# Nanobody mutations against a DUF7344 domain-containing protein

The target was a DUF7344 domain-containing protein from *Salinigranum halophilum*.

Target sequence: MSSTSGSNRTQLPTGEVDLTADELFSVLSDRRRRCVLSALYREDDQLTRESLTAELAHGTQDDPREAAVHLHHLVLPKLEGTTLVSCPNEELVALTSDGSSVATWLDAVT

Starting nanobody, numbered sequentially along the chain: EVQLVESGGGVVQPGGSLRLSCVASRINYILRNVAWYRQTPGNQRDWLATIFSFGLTLYADSVKGRFTVSRDNAKNTVYLQMNSLRPEDTALYYCRDYSNNYWGQGTLVTVSS

Structure prediction before any mutation:
């Protein structure tokens, strides 16, 4: 595992990603964001928002309504902002290339 | 409203060891995702080590093998064990909580012969 300070790219065992170490640490600090990345990885990199809400509710033991609120307002905005997921339309959430690399690494280390 | 508080800094000879501690100013705030940084005058803060809530630890190449980050959940404290200290490790050391982006004021480490 390599890591860098500042704005440099981050090296993972799965490949280099266009994130700084600070961005990666910030993303991985939240269990909901980790849960979403892991769920997408397990489900061939793509899920509907409805399915992802169910995965998040299960993984965090929140009720589905609370999970939906967290997904929409907190989790997806951060993951999109760091370009780890994309939302091709209002129903789908997909791992990007960087997202897939991070999720693969996360699976290996957890 | 939450501040982190570092302690354990001091003066040590080259080759020596120190253990730094990081706690929260509020007893009810649980430290989960914590990183250590250091800063010399006129320079940016350099990242050193991170411990995540899920147990993973990561290190900068410059300190790998010499520094160890750890957590004692019973004391709600994160530590940085620094071994084989060198004069270039002289710096102000900070801890940072990534969950809510809180910082400490720093603890000074001086390594001099």
């Amino acid at each position: 595992m390599s890591s860098t300070s500042g704005s440099n790219r981050t090296q993972l065992p799965t490949g280099e990603v266009d994130l700084t170490a600070d961005e990666l640490f910030s993303v991985l600090s939240d269990r909901r964001r980790r849960c979403v990345l892991s769920a997408l990885y397990r489900e061939d990199d793509q899920l509907t928002r409805e399915s992802l809400t169910a995965e998040l509710a299960h993984g965090t033991q929140d009720d589905p309504r609370e999970a939906a609120v967290h997904l929409h307002h907190l989790v997806l905005p951060k993951l999109e902002g760091t370009t780890l997921v994309s939302c091709p339309n209002e129903e789908l959430v997909a791992l990007t290339s960087d997202g897939s690399s991070v999720a693969t690494w996360l699976d290996a280390v957890t | 409203e939450v501040q982190l508080v570092e302690s354990g800094g001091g003066v040590v000879q080259p080759g020596g060891s120190l253990r730094l501690s990081c706690v929260a100013s509020r007893i009810n705030y649980i430290l989960r995702n914590v990183a250590w940084y250091r800063q010399t005058p006129g320079n940016q803060r350099d990242w050193l080590a991170t411990i995540f809530s899920f147990g993973l630890t990561l290190y900068a190449d410059s300190v790998k093998g010499r520094f160890t980050v750890s957590r004692d959940n019973a004391k709600n404290t994160v530590y940085l064990q620094m071994n084989s200290l060198r004069p270039e490790d002289t710096a102000l050391y900070y801890c940072r909580d990534y969950s809510n982006n809180y910082w400490g004021q720093g603890t000074l480490v001086t390594v001099s012969s």

All structures and outcomes here were computed, and none was measured.

## Variant 1: N33T

N33T was predicted to be favorable for binding. In CDR1, N33 had rested against target S29 and hydrogen-bonded to its backbone. T33 kept the packing without the bond, and binder Y98 gained a contact with target S26. The compact, branched threonine may have fitted this helical surface better. This variant became the current lead.

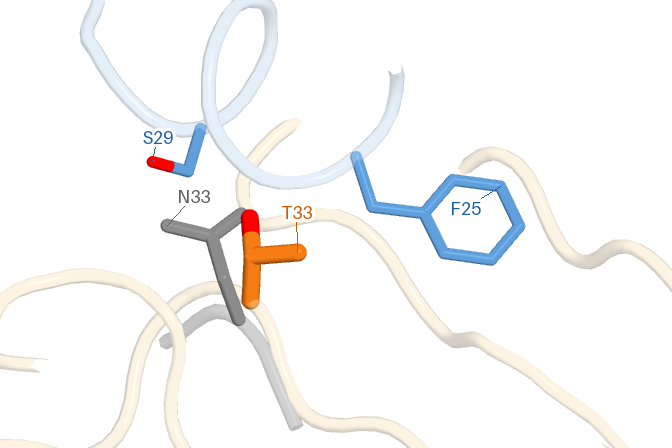
N33T near target F25 and S29, with the old side chain gray, the new one orange and target residues blue. The close-ups each come from a single predicted structure, whose polar contacts are dashed; the text goes by what most predictions agree on, which may be fewer bonds.

## Variant 2: S53Y

For S53Y, the model expected binding to fall sharply. S53, in CDR2, had only grazed target S29 and R34, and with tyrosine there the binder could not be placed reliably. The site may have lacked room for a ring. S53 was kept.

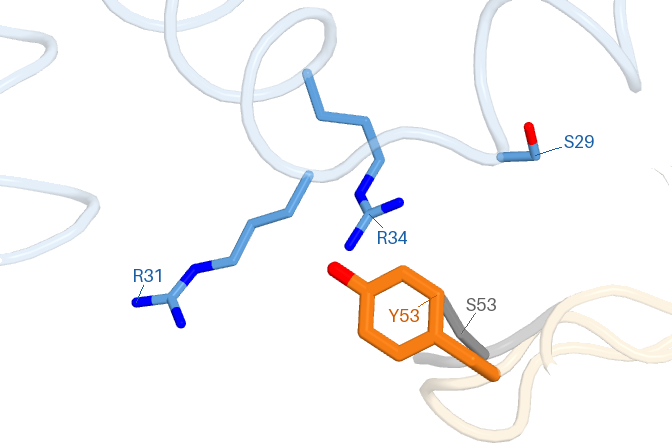
S53Y laid onto the current lead's pose, with target S29, R31 and R34.

## Variant 3: S99R

With S99R, the binder was predicted to engage the target far less readily. S99, in CDR3, had made no consistent target contact, yet arginine left the complex without a dependable pose. Lost contacts could not explain this, though a long, charged side chain may have crowded the neighboring interface. The mutation was dropped.

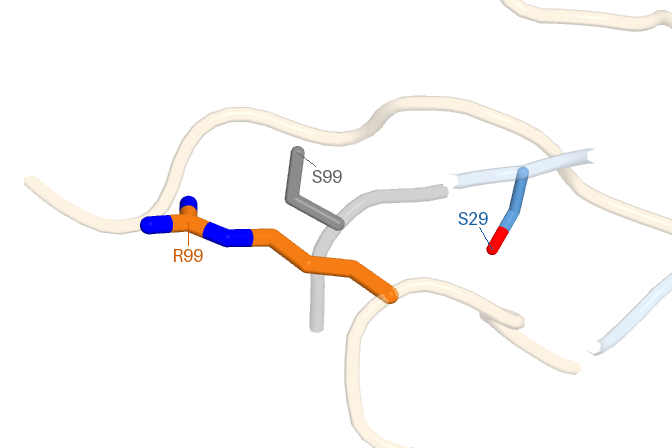
S99R with target S29.

## Variant 4: L58F

The L58F variant gained predicted affinity. L58, in CDR2, had touched target M1, F25 and W105, whereas F58 lay against target L12 and F25. The pose shifted, and binder F52 picked up target W105. The larger ring probably suited this hydrophobic patch, although the shift may also have contributed. N33T/L58F became the current lead.

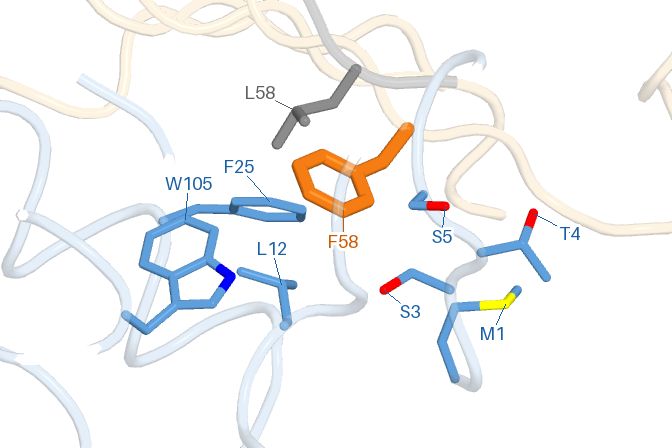
L58F with target residues including M1, L12, F25 and W105.

## Variant 5: S53Y

On the new background, S53Y was computed to be unfavorable for binding. Serine had brushed target R34, while tyrosine formed no lasting contact. The ring apparently added bulk without finding a surface to lie on, and the current lead stood.

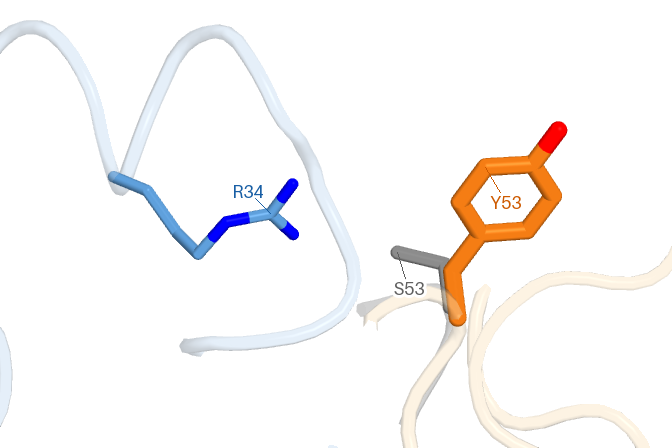
S53Y with target R34.

## Variant 6: F54L

For F54L, modelled binding dropped steeply. F54, in CDR2, had packed against target R34 and T110, and the leucine variant had no well-defined placement. An aromatic face can lie along an arginine side chain, so the ring's shape may have mattered beyond its hydrophobicity. F54 was retained.

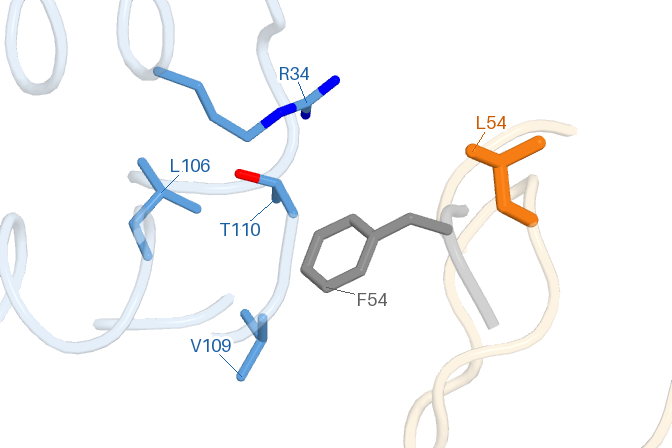
F54L with target R34, L106, V109 and T110.

## Variant 7: N101D

Carrying N101D, the binder was expected to bind about as before. Neither residue at this CDR3 position held a contact with the target, although the pose shifted. The added negative charge probably sat too far from the interface to matter. It was not carried forward.

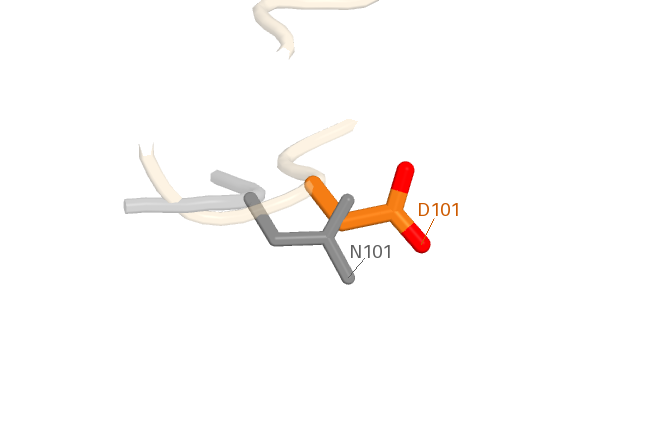
N101D, with no target residue close enough to be drawn.

## Variant 8: F58N

The F58N variant lost much of its predicted affinity. F58 had covered target L12 and F25, and with asparagine the binding mode became uncertain. A small polar amide was presumably a poor partner for two nonpolar side chains, consistent with both leucine and phenylalanine faring better here. F58 stayed.

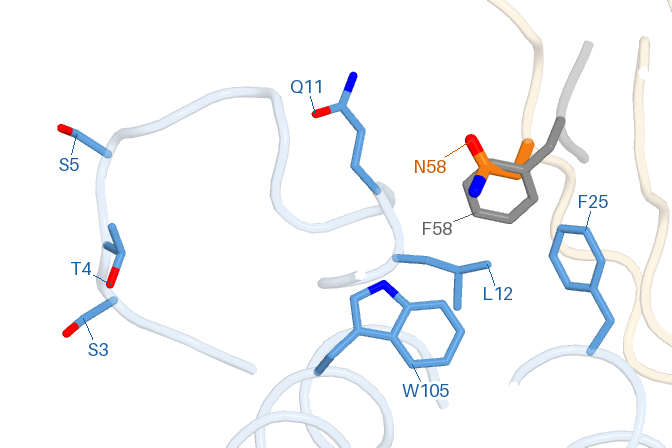
F58N with target residues including Q11, L12, F25 and W105.

## Variant 9: S53R

S53R was predicted to be strongly unfavorable for binding. Serine had lightly touched target R34, and arginine gave no trustworthy pose. Repulsion between the two arginines was possible, but uncharged tyrosine had also done poorly, making size the simpler explanation. The current lead was unchanged.

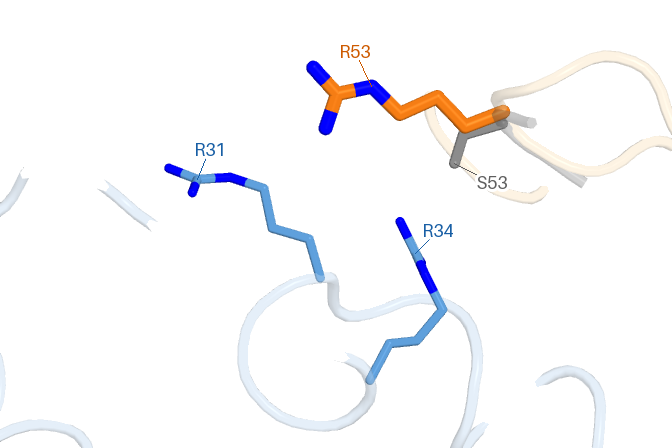
S53R laid onto the current lead's pose, with target R31 and R34.

## Variant 10: S53L

For S53L, the model expected a large fall in binding. In place of serine's glancing contact with target R34, there was no reliable complex to inspect. Aromatic, charged and aliphatic replacements had now all fared worse, suggesting that this position needed serine's small size or its hydroxyl. Leucine was discarded.

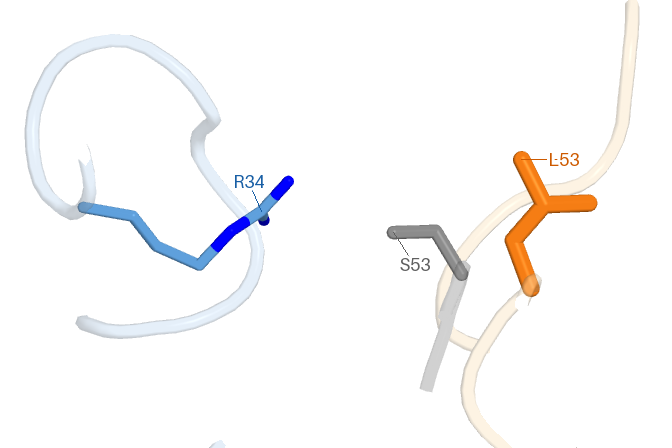
S53L with target R34.

## Variant 11: Y98E

With Y98E, the binder was modelled as binding far less readily. Y98, in CDR3, had hydrogen-bonded to target D22 while leaning on target F25 and S26. The glutamate variant could not be positioned with confidence. It lacked both the ring and the hydrogen-bond donor, and its charge may have repelled D22. Y98 was kept.

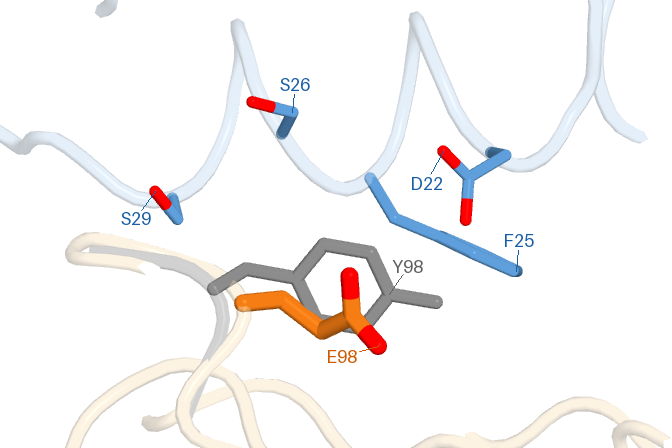
Y98E laid onto the current lead's pose, with target D22, F25, S26 and S29.

## Variant 12: S99G

The S99G variant gained affinity in the prediction. Serine in the current lead had only skimmed target S29, and glycine did the same, so the contacts did not explain the gain. Removing the side chain may have eased crowding or let CDR3 settle beside the target, which would also fit the poor result with arginine. N33T/L58F/S99G became the current lead.

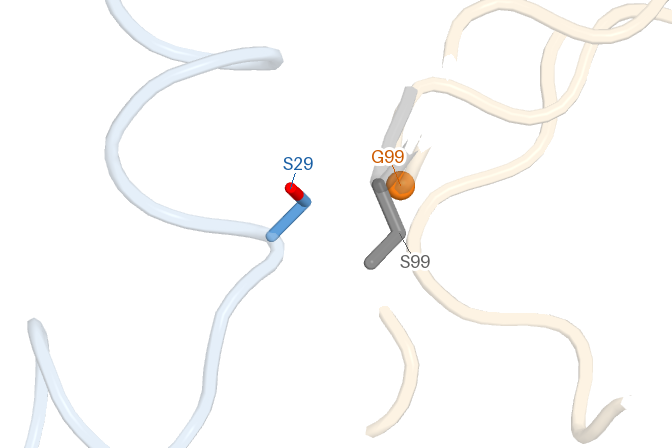
S99G with target S29.

## Variant 13: L56E

L56E was computed to be highly unfavorable for binding. L56, in CDR2, had nestled against target T10, W105 and V109, and glutamate left the pose unresolved. Burying a carboxylate on this largely nonpolar surface was probably costly. The mutation was not kept.

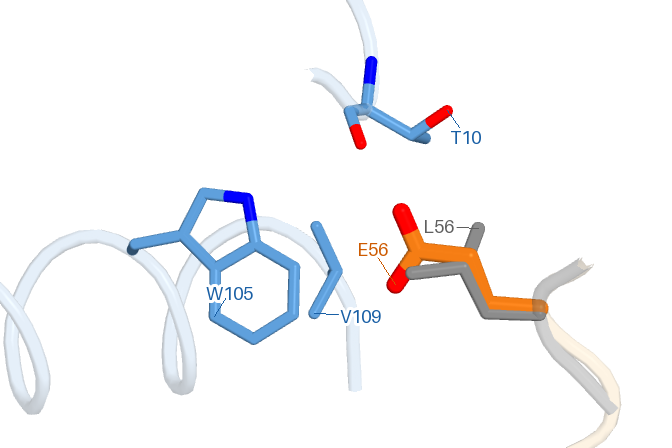
L56E laid onto the current lead's pose, with target T10, W105 and V109.

## Variant 14: L56N

For L56N, predicted binding fell a long way. No dependable arrangement replaced leucine's packing with target T10, W105 and V109. Asparagine is uncharged and roughly leucine's shape, so polarity alone seemed enough to disrupt this patch. L56 remained.

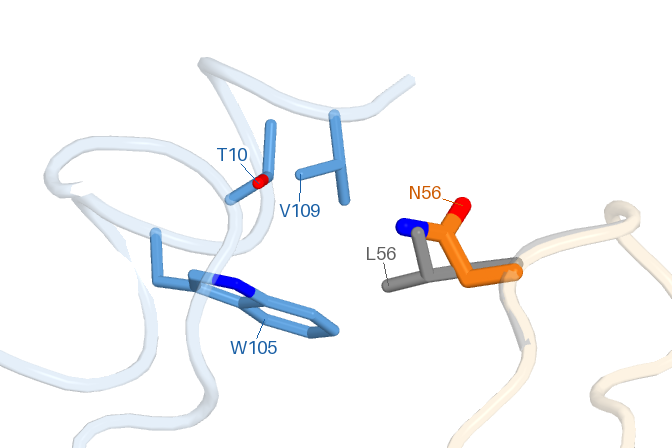
L56N with target T10, W105 and V109.

## Variant 15: Y98G

Bearing Y98G, the binder was expected to bind much less readily. Glycine removed the side chain that had reached target D22, F25 and S26, and no convincing pose emerged. Since glycine added no charge, losing tyrosine's contacts could account for both this result and that of Y98E. The current lead stood.

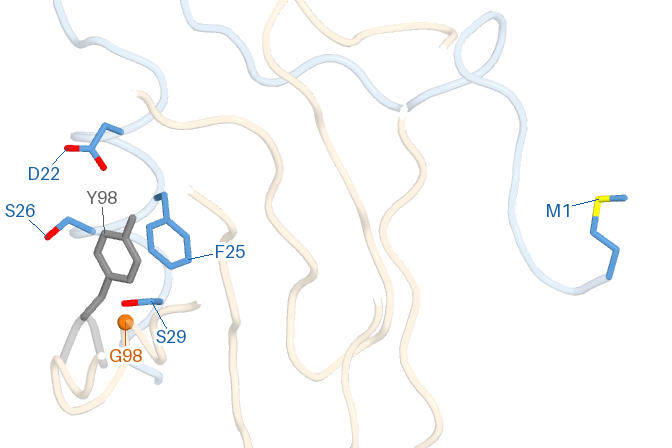
Y98G with target residues including D22, F25, S26 and S29.

## Variant 16: N101D

The N101D variant, now on the background containing G99, roughly kept its predicted affinity. Again, neither asparagine nor aspartate made a steady target contact, so the position appeared peripheral. N101 was left in place.

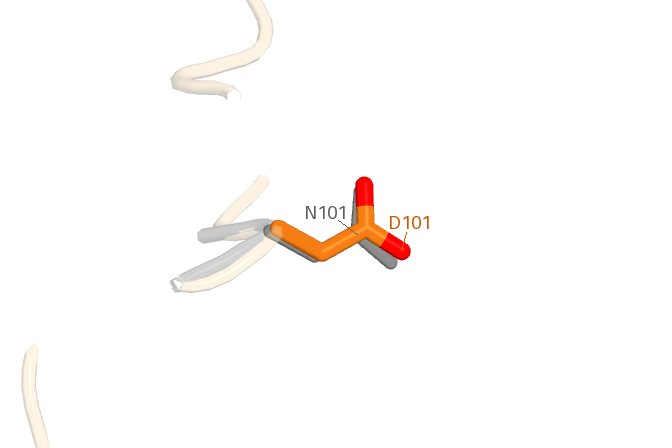
N101D, with no target residue near enough to show.

## Variant 17: L56R

L56R was predicted to be very unfavorable for binding. Leucine had sat against target T10, W105 and V109, whereas the arginine variant had no reliable placement. Arginine can stack on tryptophan, but negative, neutral polar and positive replacements had all lost heavily here, pointing to a need for nonpolar packing. The mutation was dropped.

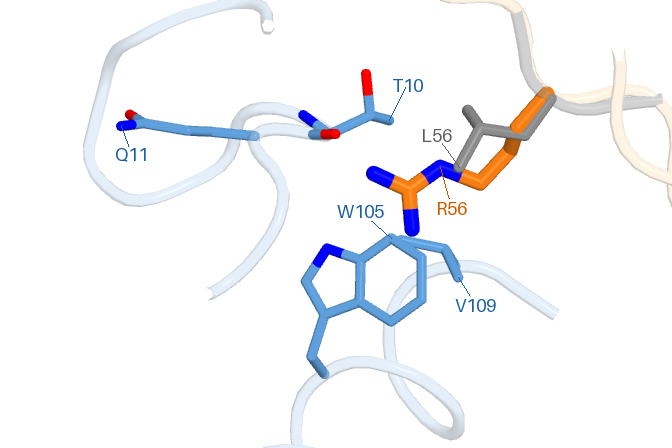
L56R laid onto the current lead's pose, with target T10, Q11, W105 and V109.

## Final design: N33T/L58F/S99G

The best design carried N33T/L58F/S99G. It was predicted to bind far better than the starting nanobody, and its interface was modelled with confidence.

Final sequence: EVQLVESGGGVVQPGGSLRLSCVASRINYILRTVAWYRQTPGNQRDWLATIFSFGLTFYADSVKGRFTVSRDNAKNTVYLQMNSLRPEDTALYYCRDYGNNYWGQGTLVTVSS

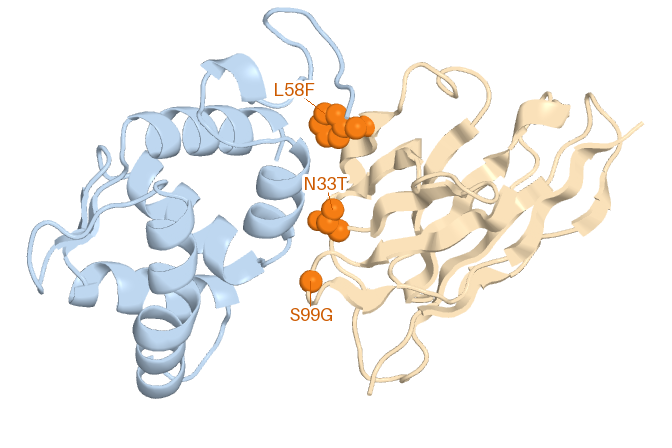
The final complex, with the target pale blue, the binder pale orange and the N33T/L58F/S99G changes as orange spheres.

## What the predictions favored

The predictions favored a hydrophobic, largely aromatic surface around target F25, which binder W47, T50, F52, F58 and Y98 all touched. CDR2 supplied much of the packing. Binder F52 also reached target L28 and W105, F58 met the target's T10–L12 loop, L56 covered target T10, W105 and V109, and F54 lay against target R34 and T110. Phenylalanine was preferred over leucine at both 54 and 58, and leucine over every polar residue tried at 56.

Target D22 appeared to be the polar anchor, forming a salt bridge with binder R96 and a hydrogen bond with binder Y98. Binder W47, T50, F52 and R96 were never mutated, so their importance was inferred from contacts alone.

Small side chains were favored at three other binder positions: threonine at 33 and glycine at 99, both near target S29, and serine at 53, which hydrogen-bonded to target R34 in the final model. The predictions argued against bulk at 53 or 99, charged or polar residues at 56, a small polar residue at 58, and loss of the ring at 54 or 98.